Edits to a minibinder against a Desulfarculaceae response regulatory domain-containing protein

Target sequence: MTQPLILLVEDDEDIAALYGDVLTGEGMELVLCRSREQARNWLHRTQRRPDLVVLDVRLPDGNGLDLCCELGNMGLGQPHQPVLILSAHGDPRMPILCKQAGASEFMDKMEGLDKLLHNVHKLLP

Starting binder: DRYRRWLRRAREMFERLARRIDPDDPDRELAEKNARRIQELLDNPEVSRDPEKLRELIELYFALYQELAERQRAKQ

Folding the sequences together gives this model.
Amino acid sequence: MTQPLILLVEDDEDIAALYGDVLTGEGMELVLCRSREQARNWLHRTQRRPDLVVLDVRLPDGNGLDLCCELGNMGLGQPHQPVLILSAHGDPRMPILCKQAGASEFMDKMEGLDKLLHNVHKLLP
Amino acid sequence: DRYRRWLRRAREMFERLARRIDPDDPDRELAEKNARRIQELLDNPEVSRDPEKLRELIELYFALYQELAERQRAKQ
């Protein structure tokens, strides 16, 4: 049985490391990208699609929602690529923006690690 | 024992954040204070032996880290 593969796109190396500890402790494989460009490059090179993309909206090279839209537009032949969007602010537009980008779910990072795990398990097959 | 490791990581996260903050910014002292407080909690057996307490503290300090990191990011 293969471990679920998570693509984590997060530029804060400390947050990414904590998320990594938590997710790998749940038996998942993790690939970390720190920008939209790193994520695009990895997705183009990879032989195995991630089972879930966990994607920060705020990235050093732009808005993560653009990458979320790109994943929906790639026509990968799947019903959808599960994407969990992470937000650092209580932006009231975020629920609408995330749905428009095709995200499977969104959460505020301030909701914590338990909420992260809940959403991750909910979205994995 | 994984929860103690996660809380130690949270301490380290505050230590690294403090080093990135301007010495004149009061957020630096706040980050340093949080790191010291985490270490005190890790040294307290009533805390470090209680997995549920550790989980609560990890969530608390992760939230505090994110608030402080985001505040610093907005200053750039």

All structures and outcomes are computed rather than measured, with each edit's effect inferred from a model of the complex.

1. What does F62N do in helix 4 of the starting binder, the first template? Prediction: The modelled interaction gets much weaker. F62 rests against target I15, L18, Y19 and L113, whereas the mutant has no reliable placement. Small, polar asparagine probably cannot cover this hydrophobic patch.

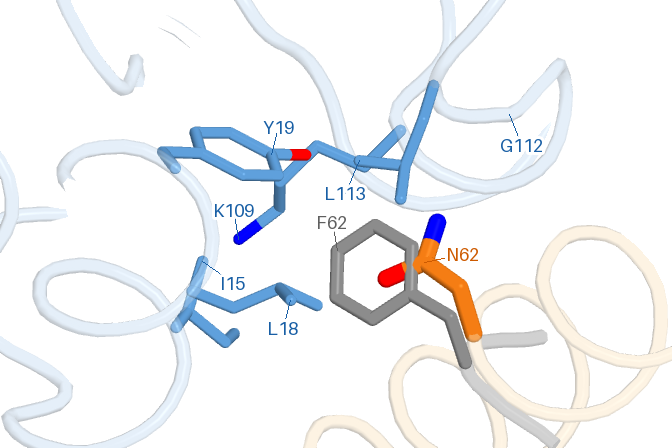
F62N beside target I15, L18, Y19 and L113, with the old side chain gray, the new one orange and target residues blue. These views use one predicted model apiece and draw its polar contacts as dashes; the description keeps to bonds found in a majority of the models.

2. How does E59M, also in helix 4, fare? Prediction: Predicted affinity is far lower. E59 lies against target G112 and L113 and hydrogen-bonds to the backbone of L113 and D114. The mutant's position is uncertain, but methionine's side chain cannot replace those bonds, which may explain the loss.

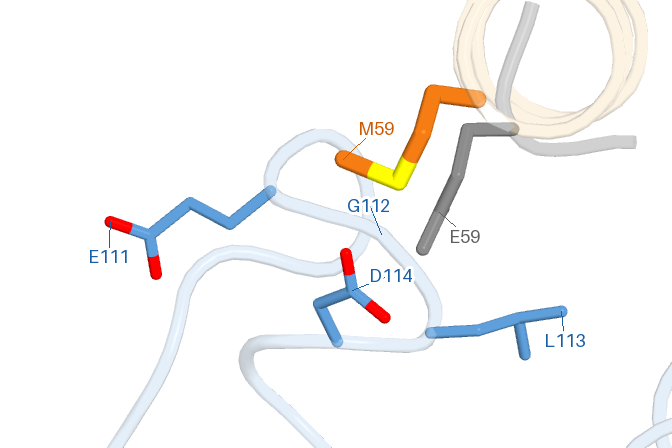
E59M with target G112, L113 and D114.

3. What follows from R2S, at the start of helix 1? Prediction: The modelled interaction weakens sharply. R2 hydrogen-bonds to the backbone of target G25, while the shorter serine makes no lasting contact. Binder W6 gains packing on target L18, and one lost bond hardly explains so large a drop.

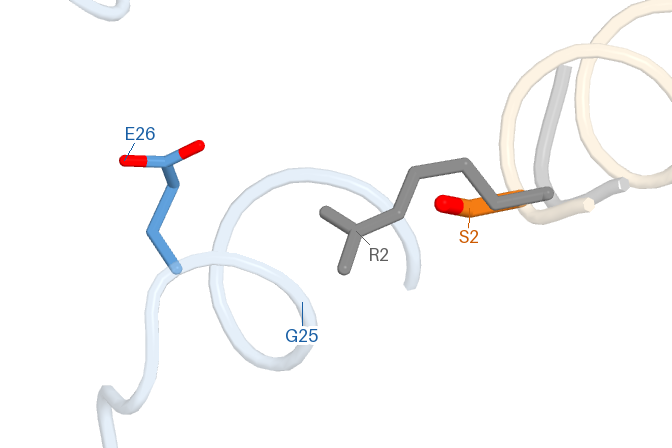
R2S with target G25 and E26.

4. What happens with Q66N in helix 4? Prediction: Predicted affinity is lower. Q66 packs against target K109 and M110 and hydrogen-bonds to the K109 backbone. Asparagine only grazes them and target I15, suggesting that the same amide on a shorter side chain lacks the reach.

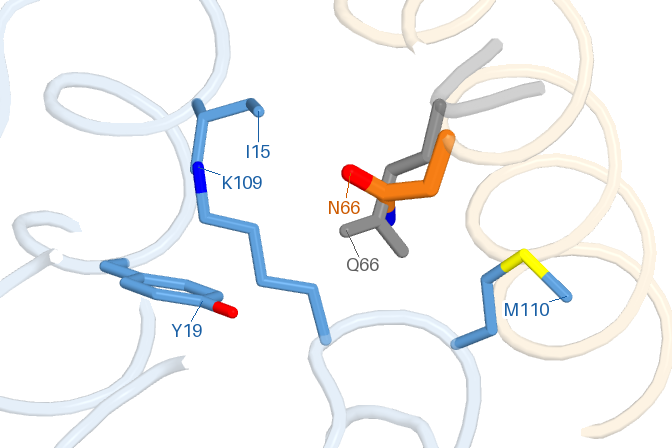
Q66N with target I15, K109 and M110.

5. How does A63I change binding at helix 4? Prediction: The modelled interaction gets weaker. A63 just brushes target M110, while isoleucine packs against M110 and G112. Binder Q66 trades its bond to the target K109 backbone for one to Y19, and binder E70 nears the like-charged target D56. The added bulk may shift the helix unfavorably.

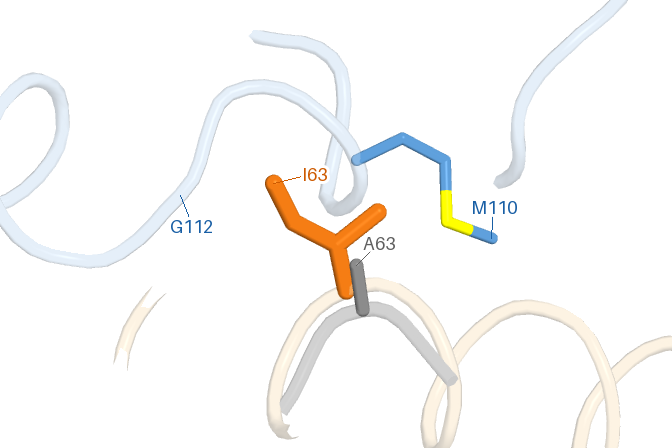
A63I with target M110 and G112.

6. What is the effect of F62L? Prediction: Predicted affinity is higher, and this mutant becomes the template. Leucine keeps phenylalanine's packing on target L18 and L113 but gives up I15 and Y19. Binder W6 gains packing on target L18 and a hydrogen bond to D21, and binder Q66 now lies against target I15. A smaller hydrophobic residue may let both helices settle better, even though binder R2, R20 and Q66 lose their bonds to target G25, D14 and K109, respectively.

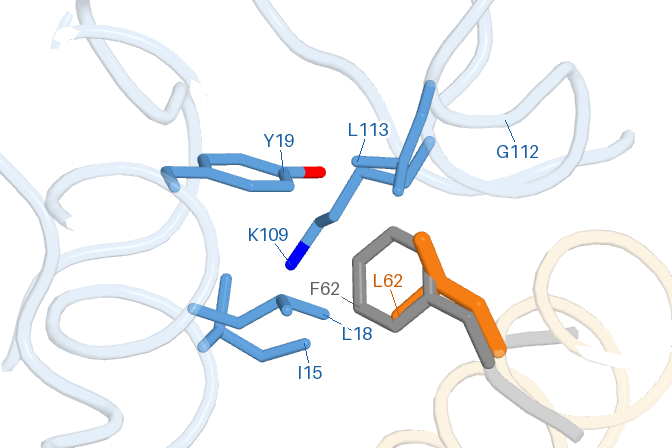
F62L with target I15, L18, Y19 and L113.

7. On this template, what does E59Y do? Prediction: The modelled interaction becomes far weaker. Tyrosine keeps only the packing on target G112, losing glutamate's bonds to the L113 and D114 backbone. Binder R73 also loses salt bridges to target E10 and D56. As with methionine, the missing backbone bonds are a likely cause.

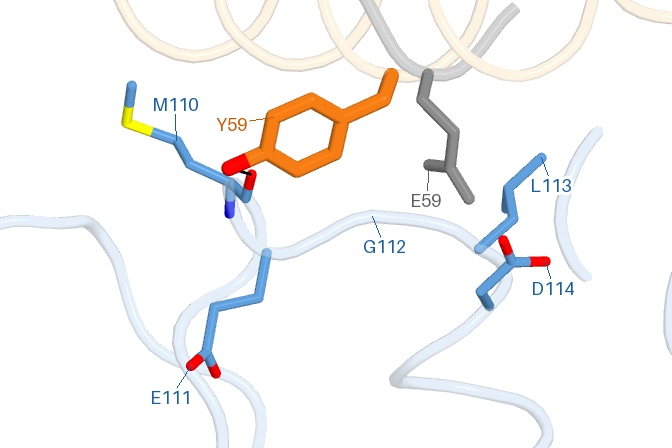
E59Y with target G112, L113 and D114.

8. How does L62R compare with the template? Prediction: Predicted affinity is much lower. Arginine retains leucine's contacts with target L18 and L113, adds G112 and hydrogen-bonds to the K109 backbone. Burying a charge in the hydrophobic patch probably costs more than these contacts return.

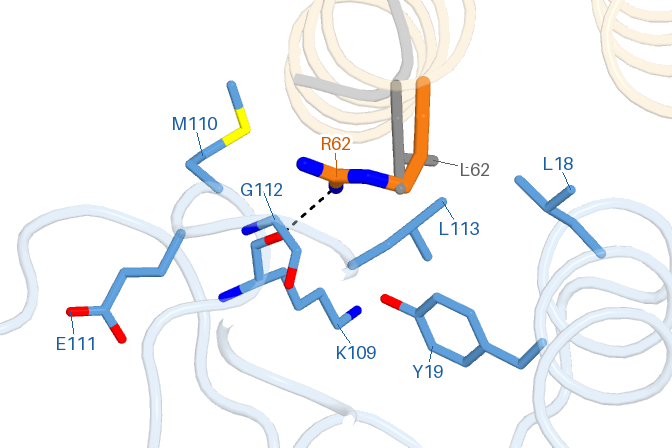
L62R with target L18, K109, G112 and L113.

9. What about L62M? Prediction: The modelled interaction is much weaker. Methionine keeps target L18 but loses L113, and binder W6 loses its bond to target D21. Hydrophobicity alone seems insufficient, and branched leucine may fit between the two target leucines better than a flexible, unbranched chain.

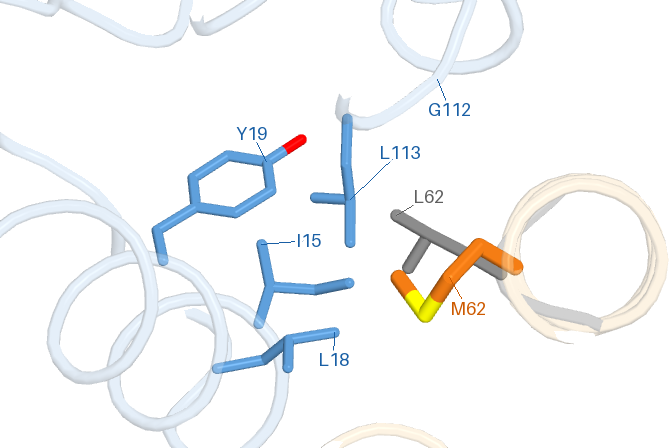
L62M with target L18 and L113.

10. What comes of R16E in helix 1? Prediction: Predicted affinity falls steeply. R16 leans on target D14 and forms a salt bridge with it, whereas the mutant finds no dependable binding position. Reversing the charge probably turns attraction into repulsion.

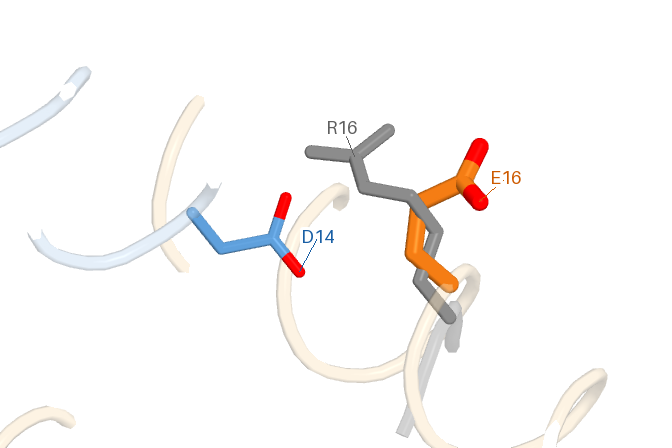
R16E with target D14.

11. How does R20M, further along helix 1, perform? Prediction: The modelled interaction gets far weaker. In the template, R20 only skims target D12 and D14, and methionine makes no persistent contact. Binder R73 loses salt bridges to target E10 and D11. Such light contacts explain little, though positive charge near this acidic stretch may help at a distance.

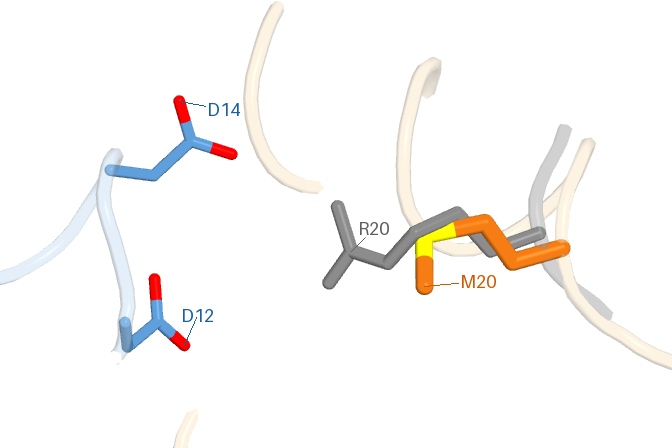
R20M with target D12 and D14.

12. What does L62E do? Prediction: Predicted affinity is far lower. Where leucine sits against target L18 and L113, glutamate leaves the mutant without a trustworthy placement. Like asparagine and arginine, it is probably too polar for this patch.

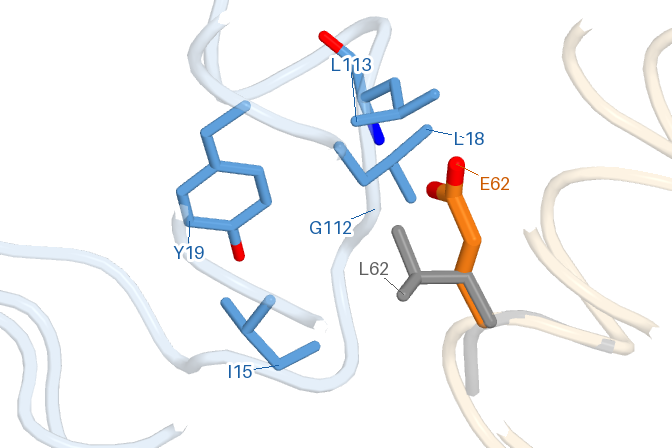
L62E, laid onto the template's pose, with target L18 and L113.

13. What is the result of R5Y in helix 1? Prediction: The modelled interaction weakens. R5's salt bridge with target D21 gives way to a hydrogen bond from tyrosine. Binder W6 also loses its bond to D21, and binder R9 its packing on target L18. This aspartate appears to prefer a charged partner.

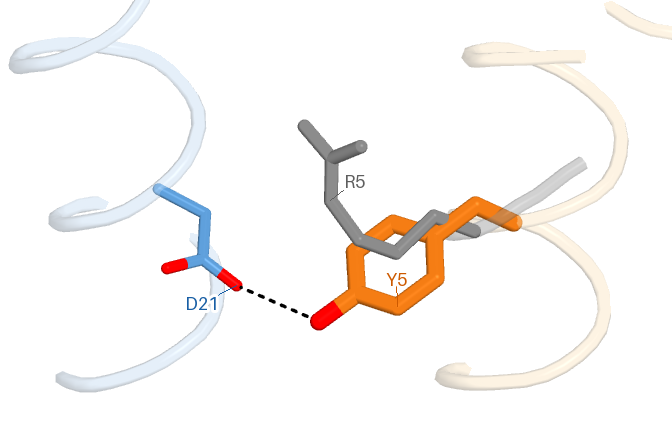
R5Y with target D21.

14. How does E70N in helix 4 turn out? Prediction: Predicted affinity drops a long way. E70 forms salt bridges with target R58 and K109, while asparagine scarcely reaches R58. Binder Q66 also loses a hydrogen bond to target Y19. A shorter, neutral residue presumably cannot hold the two positive side chains.

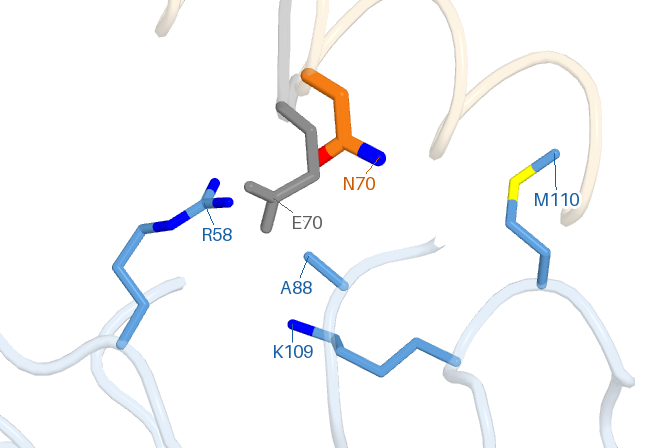
E70N with target R58 and K109.

15. What happens with E59Q? Prediction: The modelled interaction gets weaker, though less so than with methionine or tyrosine. Glutamine keeps the packing on target G112 and L113 and the L113 backbone bond, but bonds to D114's side chain instead of its backbone. Accepting both backbone bonds seems to matter more than relieving the like-charge pairing with D114.

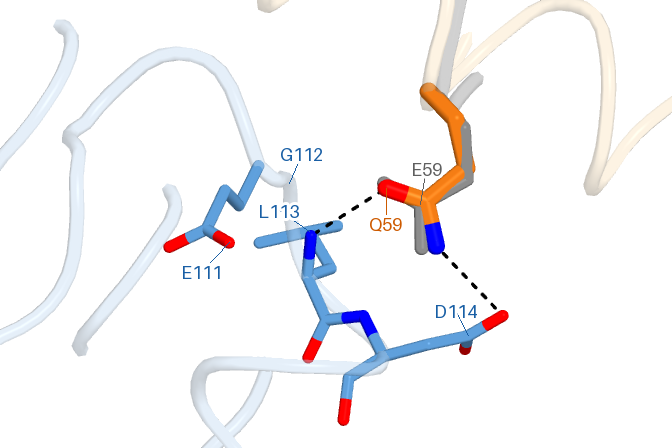
E59Q with target G112, L113 and D114.

16. What does A10L do in the binder's helix 1? Prediction: Predicted affinity is higher, and the edit is kept. Alanine has no stable target contact, and leucine only lightly touches target L18, while binder R73 loses its salt bridge to target D56. The contacts do not explain the gain, though leucine might extend the hydrophobic surface or steady the binder's helices.

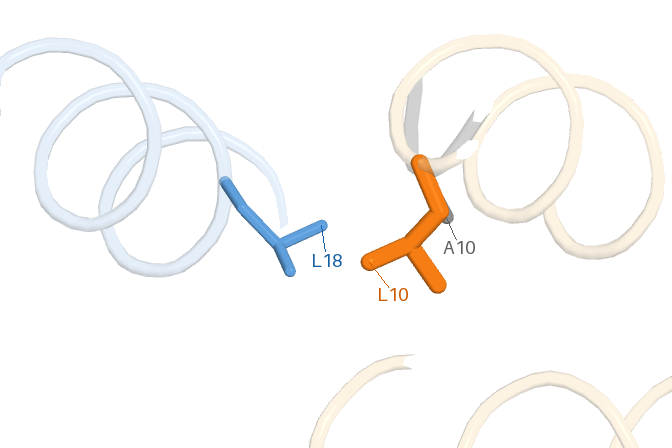
A10L with target L18.

The best design is A10L/F62L, with a confidently modelled interface and much higher predicted affinity than the starting binder.

Final binder: DRYRRWLRRLREMFERLARRIDPDDPDRELAEKNARRIQELLDNPEVSRDPEKLRELIELYLALYQELAERQRAKQ

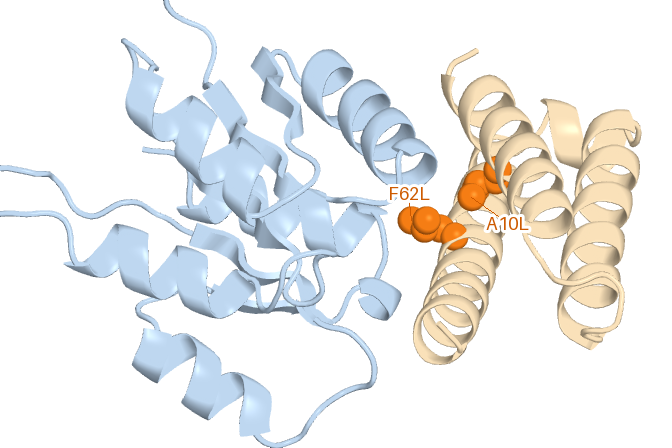
The final complex, with the target pale blue, the binder pale orange and the side chains changed by A10L/F62L as orange spheres.

Against this target, the predictions favor hydrophobic cover for target I15, L18 and L113, surrounded by matched polar groups. Binder position 62 does best with leucine, ahead of phenylalanine, while methionine and the polar or charged residues tried do poorly. Leucine is also preferred to alanine at binder position 10. Binder W6 and M13 pack against target L18 too, though neither is varied here.

Around that patch, the predictions favor arginine at binder positions 5, 16 and 20, facing target D21, D14 and D12. They favor glutamate at binder 59 for the target L113 and D114 backbone, glutamate at 70 for target R58 and K109, and glutamine's reach at 66. The changes to avoid are neutralizing or reversing those charges, shortening binder R2 or Q66, and putting bulky isoleucine at 63.